# Fitting a Minibinder to a Phosphatase Surface

A surface that mixes greasy side chains with charged ones poses an awkward chemical problem. A binder gains by shielding the hydrophobic parts from water, but pays for any charge it buries without a partner. This site on a serine/threonine-protein phosphatase from Lactobacillus has both kinds, spread over helices and loops.

Target sequence: MFFPTIFLSKTKEERRMNEQGRGFFSAIKEALIGSSSCNAAALSDVGCVRDNNEDNFLLHGSINDSSSSHAHANADLSPDEWHCLGLFDGMGGIAGGEIASKETAQVFRASADQFPGKSPSEIQELTRQAFSKANEQINAARSANKVGGTTATIALLRDKTLKLFHVGDSRAYLITRHSIQQLSEDQTLAQMEAQMNVKNIPEEDKHKLTCFVGMDSRYKMTIFETDLLQVKSGNYLLLCSDGLSDLCTNKEIFKIVHAAATPAAGAQALVKQAKQNGGYDNVTVVLHQFH

Starting minibinder: MREVEFDSAEDYFERLRDSYGLSEAEEQRFEKLIRRIERRNGEKLDYYDFIYLLRDAKDQGYSKLFKAIRRIFRRLFR

Co-folded model of the target and the binder:
């Protein structure tokens, strides 16, 4: 721990801070974040290029409420309760996507506050209703302020039971001892073209969404859902924005997660690797280890 | 999002029909969707109208129709 060095004289501390400022305080923050032993962590970072962080997350009621360039949360998710984890990749026209991603996160937080006393079937229906409510709210805001839209990747989990609800091109992965499996299906033009056996699919089509929260009410917002899944102790759930998955291979993600001592350390190492690989976009992760 | 104005999408599609060998079911489905869009928007189709048409053709398994719509889409939204 670096706190003993921080207790130097005021003049020395001020000089060290000024001489080492950016790198030293960043390293201390990262070390403190990475030391959490919680079974779930979220981390969101603006990256190296973008001016605004249009990503968001939901973890145990925590959201990046101020759309800060760097935000984190850690939580111990009780196995006795249903939890809602969320990841949101905002996209904007003129007004920016940080409004869409934050407001959508807030809708899912409010939905999750209703979970106590509800059946698994009721919780799933509340989650479907939260997608509809968020879509309506973002559409109303778009008309007034030209707010864009957002992806929404939602994991409902209790103990070792997991279900995904997904709109957009953010991703959810199940990481086992031996494998990494994408649980979500990308809702992109490239994915549709592949499913229809189109040849020579342009790379740019991987970034053309076919579904997102905030779609005009003329079009059905199709929620991708899994069945209820059973997972094992030591497995990980990873939610991530394309700022991670565009810059890190599945093999790199697998190795980083398994090398990390905690979900917080894993989230930090994933974001660090994406930034080292270019950091061209906002990068956000939510990482949970099943015990 | 760019809007594109046609004489009508139906007219444009009919001119391409023979090039793609569309079934009667494919033609009827496309015409039905275009008329629904026209009732809501007039004859202006935007980027997401085409995305919706592509999604519907995929969901119906109409491979030829999907590729016809895709060709129009790529020409308009390069």

Each design added mutations to the current lead, meaning the best binder so far. All structures, gains, losses and ties described here were computed, not measured. Binder positions run from 1 to 78, so every higher number belongs to the target.

## The target's helical face and its flanks

The first design combined Asn41Arg, Leu54Ala and Phe66Leu. Asn41 had hydrogen-bonded to target Arg218, Leu54 had grazed Leu189 and Met192, and Phe66 had rested against Met192, Glu193, Met196 and Val198. Carrying these mutations, the binder was predicted to bind far worse than the start. No reliable bound structure emerged, though smaller hydrophobic side chains and repulsion from Arg218 were plausible causes.

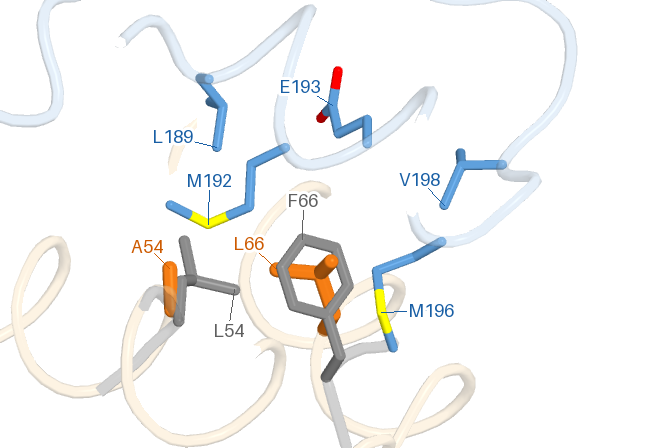
Phe66Leu and Leu54Ala near target Leu189, Met192 and Met196, with old side chains gray, new ones orange and target residues blue. Throughout, dashed lines are the polar contacts of just the one model drawn; the text follows the consensus of the predictions, so the two can differ.

Tyr48Arg and Arg70Phe replaced a ring lying on target Phe212 and an arginine that touched Val198 and formed a salt bridge with Glu193. The current lead remained the better predicted binder by far. The complex could not be modelled with confidence, leaving no contacts to explain why.

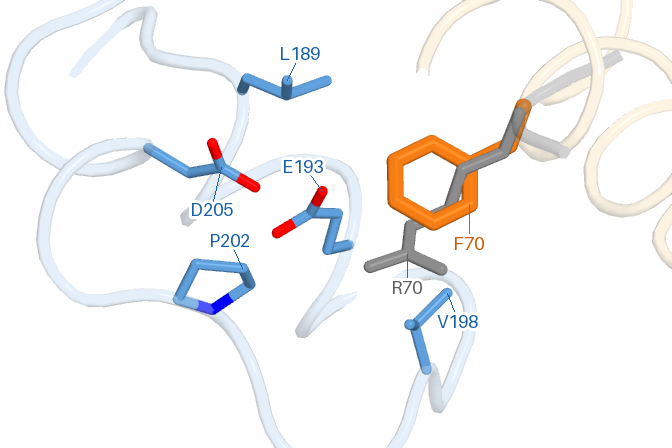
Arg70Phe beside target Leu189, Glu193 and Val198.

Next came Lys58His, Tyr62Ile and Arg74Glu. Lys58 had lain across target Met192, Gln195 and Met196, Tyr62 had brushed Met196, and Arg74 had touched Pro202 and paired with Asp205, near Lys208. The mutations left the predicted association about the same. His58 added a hydrogen bond to Gln195, while Glu74 sat near the acidic Glu193 and Asp205, so a gain and a penalty may have cancelled. The lead was unchanged.

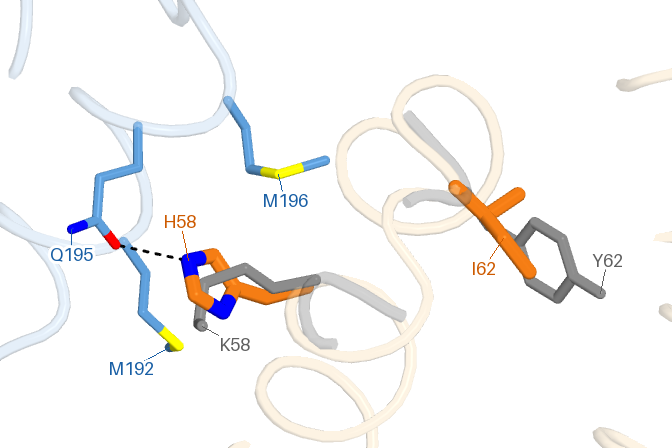
Lys58His and Tyr62Ile with target Met192, Gln195 and Met196.

Tyr48Asp, Leu54Gln and Phe66His revisited the ring on target Phe212, the leucine near Leu189 and the ring spanning Met192 and Met196. With them, the binder was expected to bind worse than the current lead. Asp48 touched Tyr219 instead, Gln54 met Met192, and His66 retained only Met196. The more polar replacements probably covered these hydrophobic patches less well.

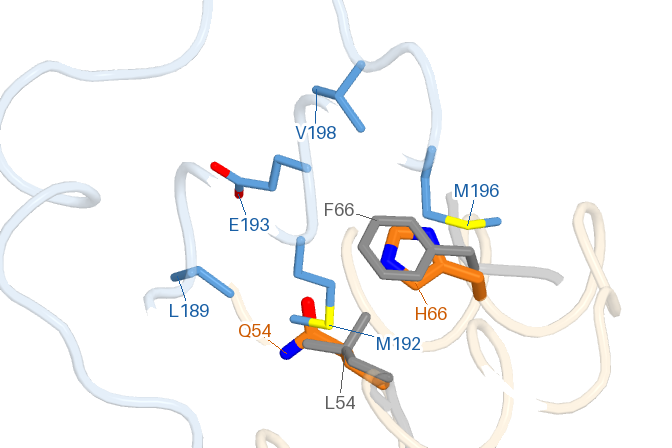
Phe66His and Leu54Gln facing target Leu189, Met192, Met196 and Val198.

Arg55Phe was paired with Phe66Tyr, which added a hydroxyl to the ring on those methionines. Arg55 had leaned on target Met192 and Thr210, hydrogen-bonding to Thr222 and the backbones of Thr210 and Lys220. The prediction favored the current lead by a wide margin. With no dependable structure, lost polar contacts and a poorly accommodated hydroxyl remained guesses.

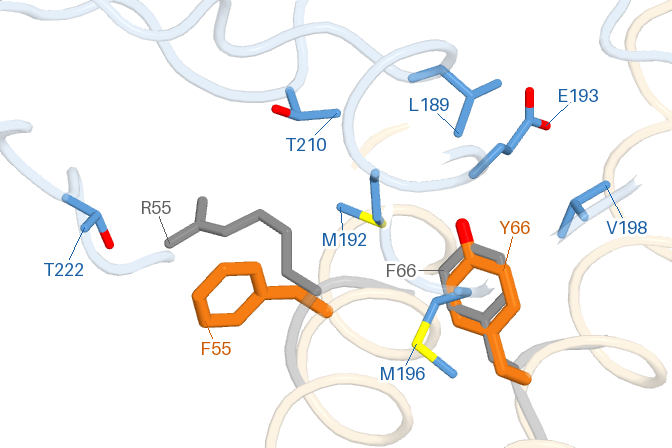
Phe66Tyr and Arg55Phe with target Met192, Met196, Thr210 and Thr222.

Asn41Arg and Arg70Gly changed the partners of target Arg218 and Glu193, respectively. Relative to the current lead, they greatly weakened the computed association. Arg41 put a positive charge near Arg218, and Gly70 made no lasting contact. Repulsion and lost packing likely contributed, and glycine may also have loosened the binder's fourth helix.

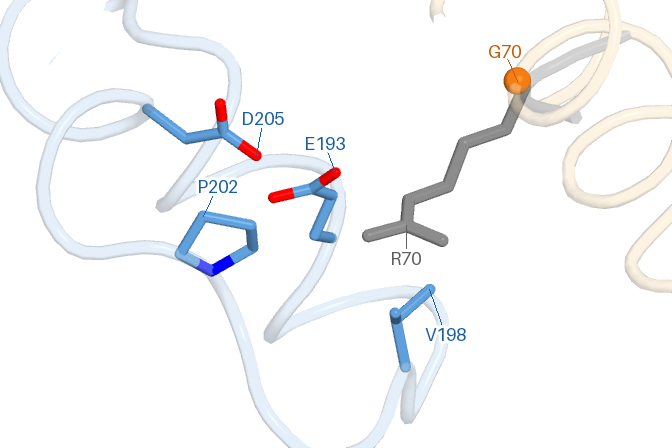
Arg70Gly near target Glu193, Val198, Pro202 and Asp205.

Tyr52Phe removed the hydroxyl from a ring on target Tyr219, while Arg70Leu replaced the arginine against Glu193 and Val198. Carrying both, the binder was predicted to bind better, and it became the current lead. Phe52 stayed on Tyr219, and Leu70 gave up the salt bridge but reached Leu189 as well as Glu193 and Val198. Leucine's size and greasiness seemed to suit this patch, although either mutation could have supplied the gain.

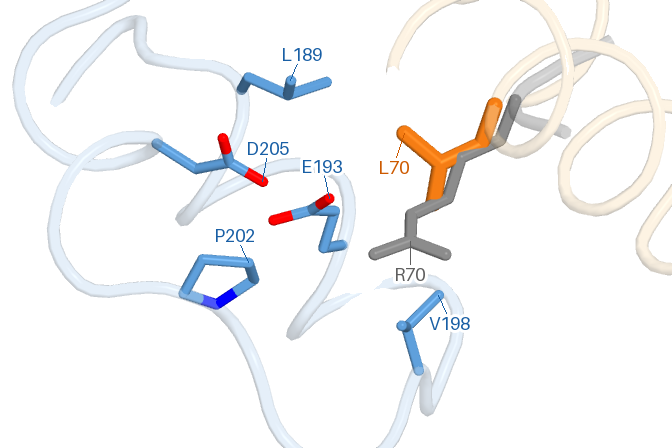
Arg70Leu among target Leu189, Glu193 and Val198.

## The binder's third helix and the target loop

Arg55Glu reversed the charge of the side chain bonded to the target backbone at Thr210 and Lys220, and Leu70Ala shortened the leucine on Leu189, Glu193 and Val198. The current lead was computed to be much the better binder. Glu55 kept only Met192, and Ala70 scarcely reached the target. New contacts from binder Tyr47 and Tyr48 apparently could not compensate, perhaps because glutamate cannot donate hydrogen bonds to backbone carbonyls.

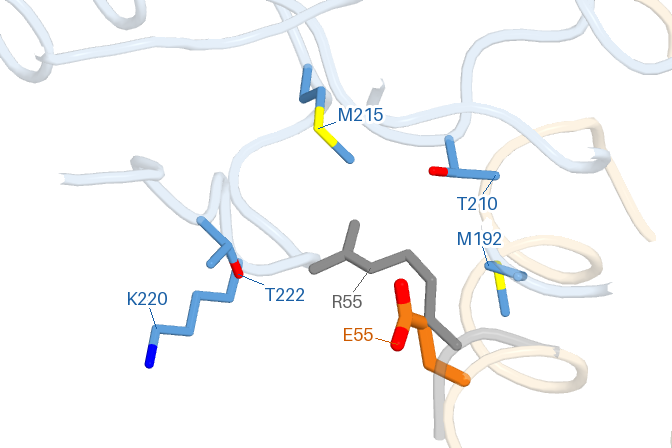
Arg55Glu with target Met192, Thr210, Lys220 and Thr222.

Arg40Tyr and Asp49Asn altered residues that hydrogen-bonded to the target's Arg218 backbone and to Tyr219, respectively. Together they weakened the predicted association. Asn49 kept its bond, whereas Tyr40 only skimmed Arg218. The cost may have come from that lost contact or from removing a negative charge near a basic stretch of loop.

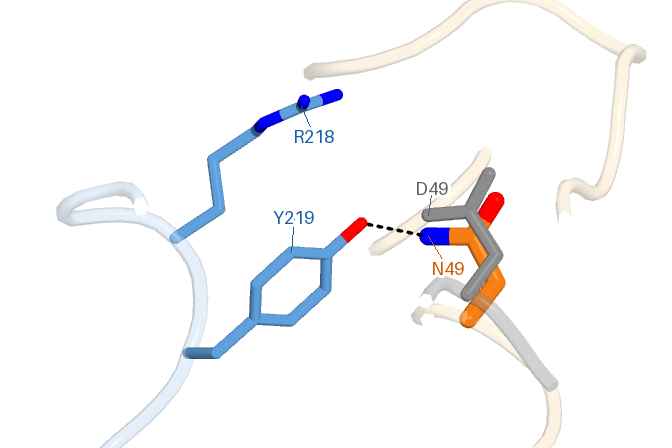
Asp49Asn beside target Arg218 and Tyr219.

Phe6Ile, Tyr48Trp and Arg55Lys came together. Phe6 had no stable target contact, Tyr48 now lay on Phe212 and Tyr219, and Arg55 held the loop backbone. This binder was predicted to bind much like the current lead and was not kept. Trp48 spread onto Leu209, Thr210 and Met215, and binder Tyr47 bonded to the Leu209 backbone, while Lys55 lost the bond to Lys220. Gains and losses may have balanced.

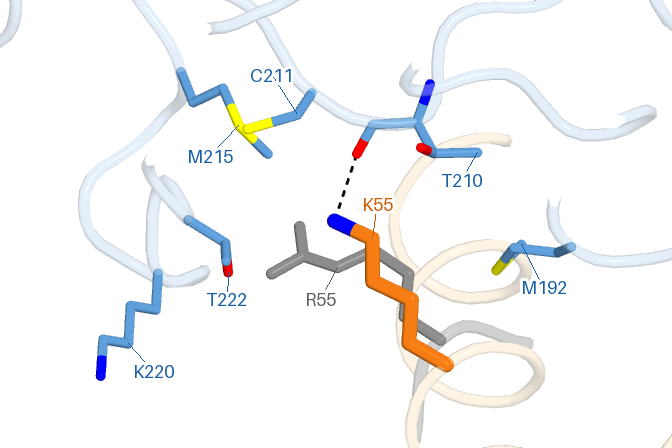
Arg55Lys near target Met192, Thr210, Cys211 and Lys220.

Tyr47Leu changed a residue that grazed target Lys208, and Arg55Glu again replaced the arginine holding the loop. The current lead came out as the better predicted binder. Leu47 made no consistent contact, and Glu55 again touched only Met192. The loss was smaller than when Arg55Glu accompanied Leu70Ala, hinting that Leu70 mattered too.

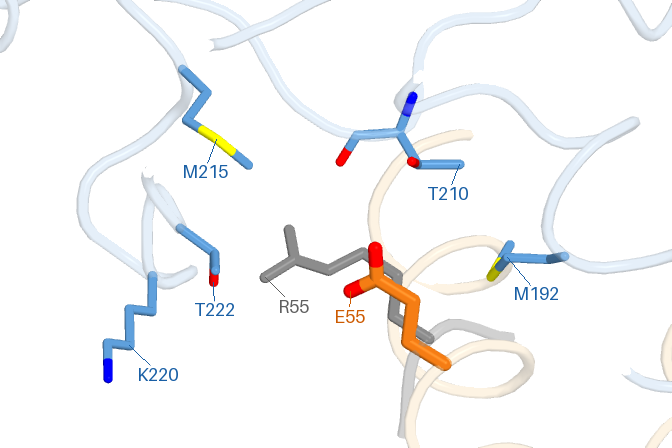
Arg55Glu alongside target Met192, Thr210 and Met215.

## Around Leu189, Asn197 and Arg218 of the target

Glu38Arg, Leu54Met and Ser63Glu changed positions with little or no contact. Glu38 had no steady partner, Leu54 just reached target Leu189 and Met192, and Ser63 brushed Met196. The trio strengthened the modelled association and was carried forward. Met54 settled against Leu189, while Glu63 lay along Met196 and hydrogen-bonded to Asn197. Longer side chains probably closed gaps, although Arg38 found no partner and Arg40 lost its backbone bond to Arg218.

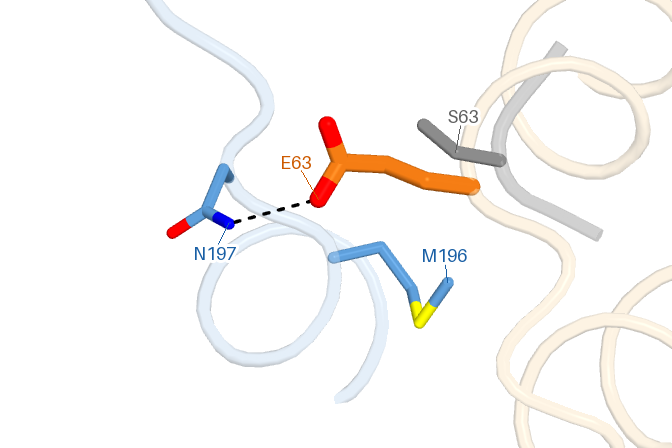
Ser63Glu beside target Met196 and Asn197.

Arg40Phe and Met54Asp replaced side chains resting on target Arg218 and Leu189, respectively. With this pair, the binder was expected to bind far worse than the current lead. Its placement was too uncertain to read contacts from, but a carboxylate beside hydrophobic Leu189 would plausibly be costly.

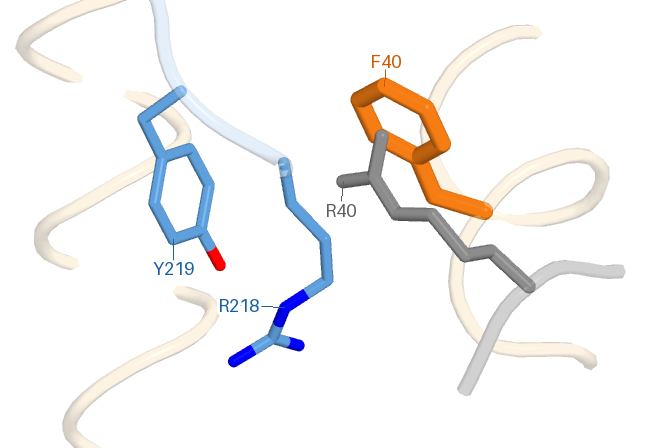
Arg40Phe near target Arg218 and Tyr219, with the variant overlaid on the earlier design's pose.

Met1Glu and Glu43Asp changed binder loop residues with no regular target contact, while Arg55Lys replaced the arginine bonded to Thr210, Lys220 and Thr222. The current lead was roughly matched in predicted binding and stayed in place. Lys55 touched only Met192, suggesting that a positive charge here might matter more than the exact hydrogen bonds.

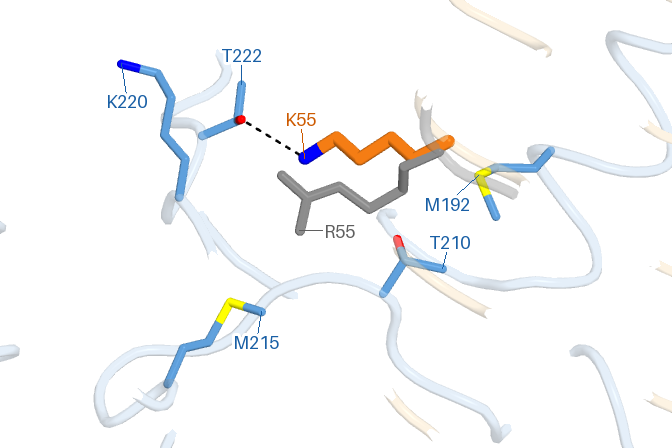
Arg55Lys with target Met192, Thr210, Lys220 and Thr222.

Lys58Glu and Glu63Gln altered the lysine across target Met192, Gln195 and Met196 and the glutamate on Met196 and Asn197. Relative to the current lead, they weakened the computed association. Both retained their methionine contacts, but Glu58 lost Gln195 and Gln63 lost Asn197, so those polar neighbours or the altered charges probably counted.

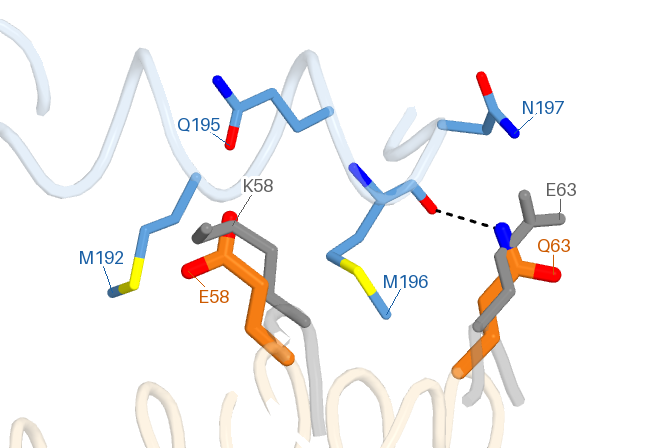
Lys58Glu and Glu63Gln facing target Met192, Gln195, Met196 and Asn197.

Asp46Tyr replaced a strand residue that formed a salt bridge with target Arg218 and a hydrogen bond with Tyr219, and Tyr48Trp enlarged the ring on Phe212 and Tyr219. Carrying both, the binder was predicted to bind better and took over the lead. Tyr46 lay against Arg218, Trp48 added Thr210 and Met215, and Asp49 gained packing against Tyr219. Broader coverage seemingly outweighed the lost polar bonds, including Asn41's to Arg218. Tryptophan had also appeared in a tied design, so it could not take the credit alone.

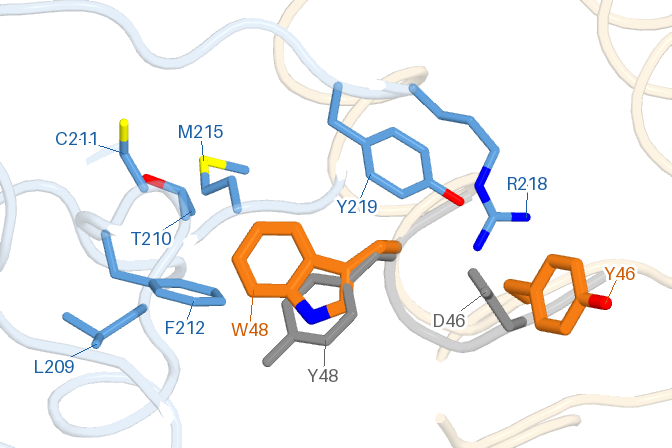
Tyr48Trp and Asp46Tyr with target Thr210, Phe212, Met215, Arg218 and Tyr219.

## The whole interface

The best design carried Glu38Arg, Asp46Tyr, Tyr48Trp, Tyr52Phe, Leu54Met, Ser63Glu and Arg70Leu. It was predicted to bind far better than the start, with a confidently modelled interface.

Final sequence: MREVEFDSAEDYFERLRDSYGLSEAEEQRFEKLIRRIRRRNGEKLYYWDFIFLMRDAKDQGYEKLFKAILRIFRRLFR

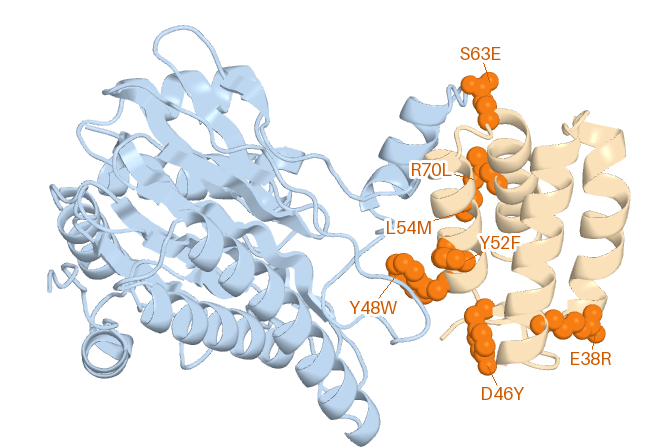
The final complex, with the target pale blue, the binder pale orange and side chains that differ from the start as orange spheres.

On the target's helical face, the predictions favored hydrophobic cover: Met54, Leu70 and Phe73 around Leu189, and Phe66 across Met192, Met196 and Val198. Long charged side chains bordered this patch, with Lys58 on the methionines and Glu63 reaching Asn197. Arg74's salt bridging appeared more negotiable.

Along the target loop, they favored aromatic rings at binder positions 46, 48 and 52, with Asp49 hydrogen-bonded to Tyr219 and arginine or lysine at 55.

Because mutations always came in groups, the warnings are inferences. The predictions argued against glutamate or phenylalanine at 55, small or polar residues at 54, tiny residues or phenylalanine at 70, and replacing Phe66. They also disfavored glutamate at 58 and, near target Arg218, an aromatic ring at 40 or arginine at 41.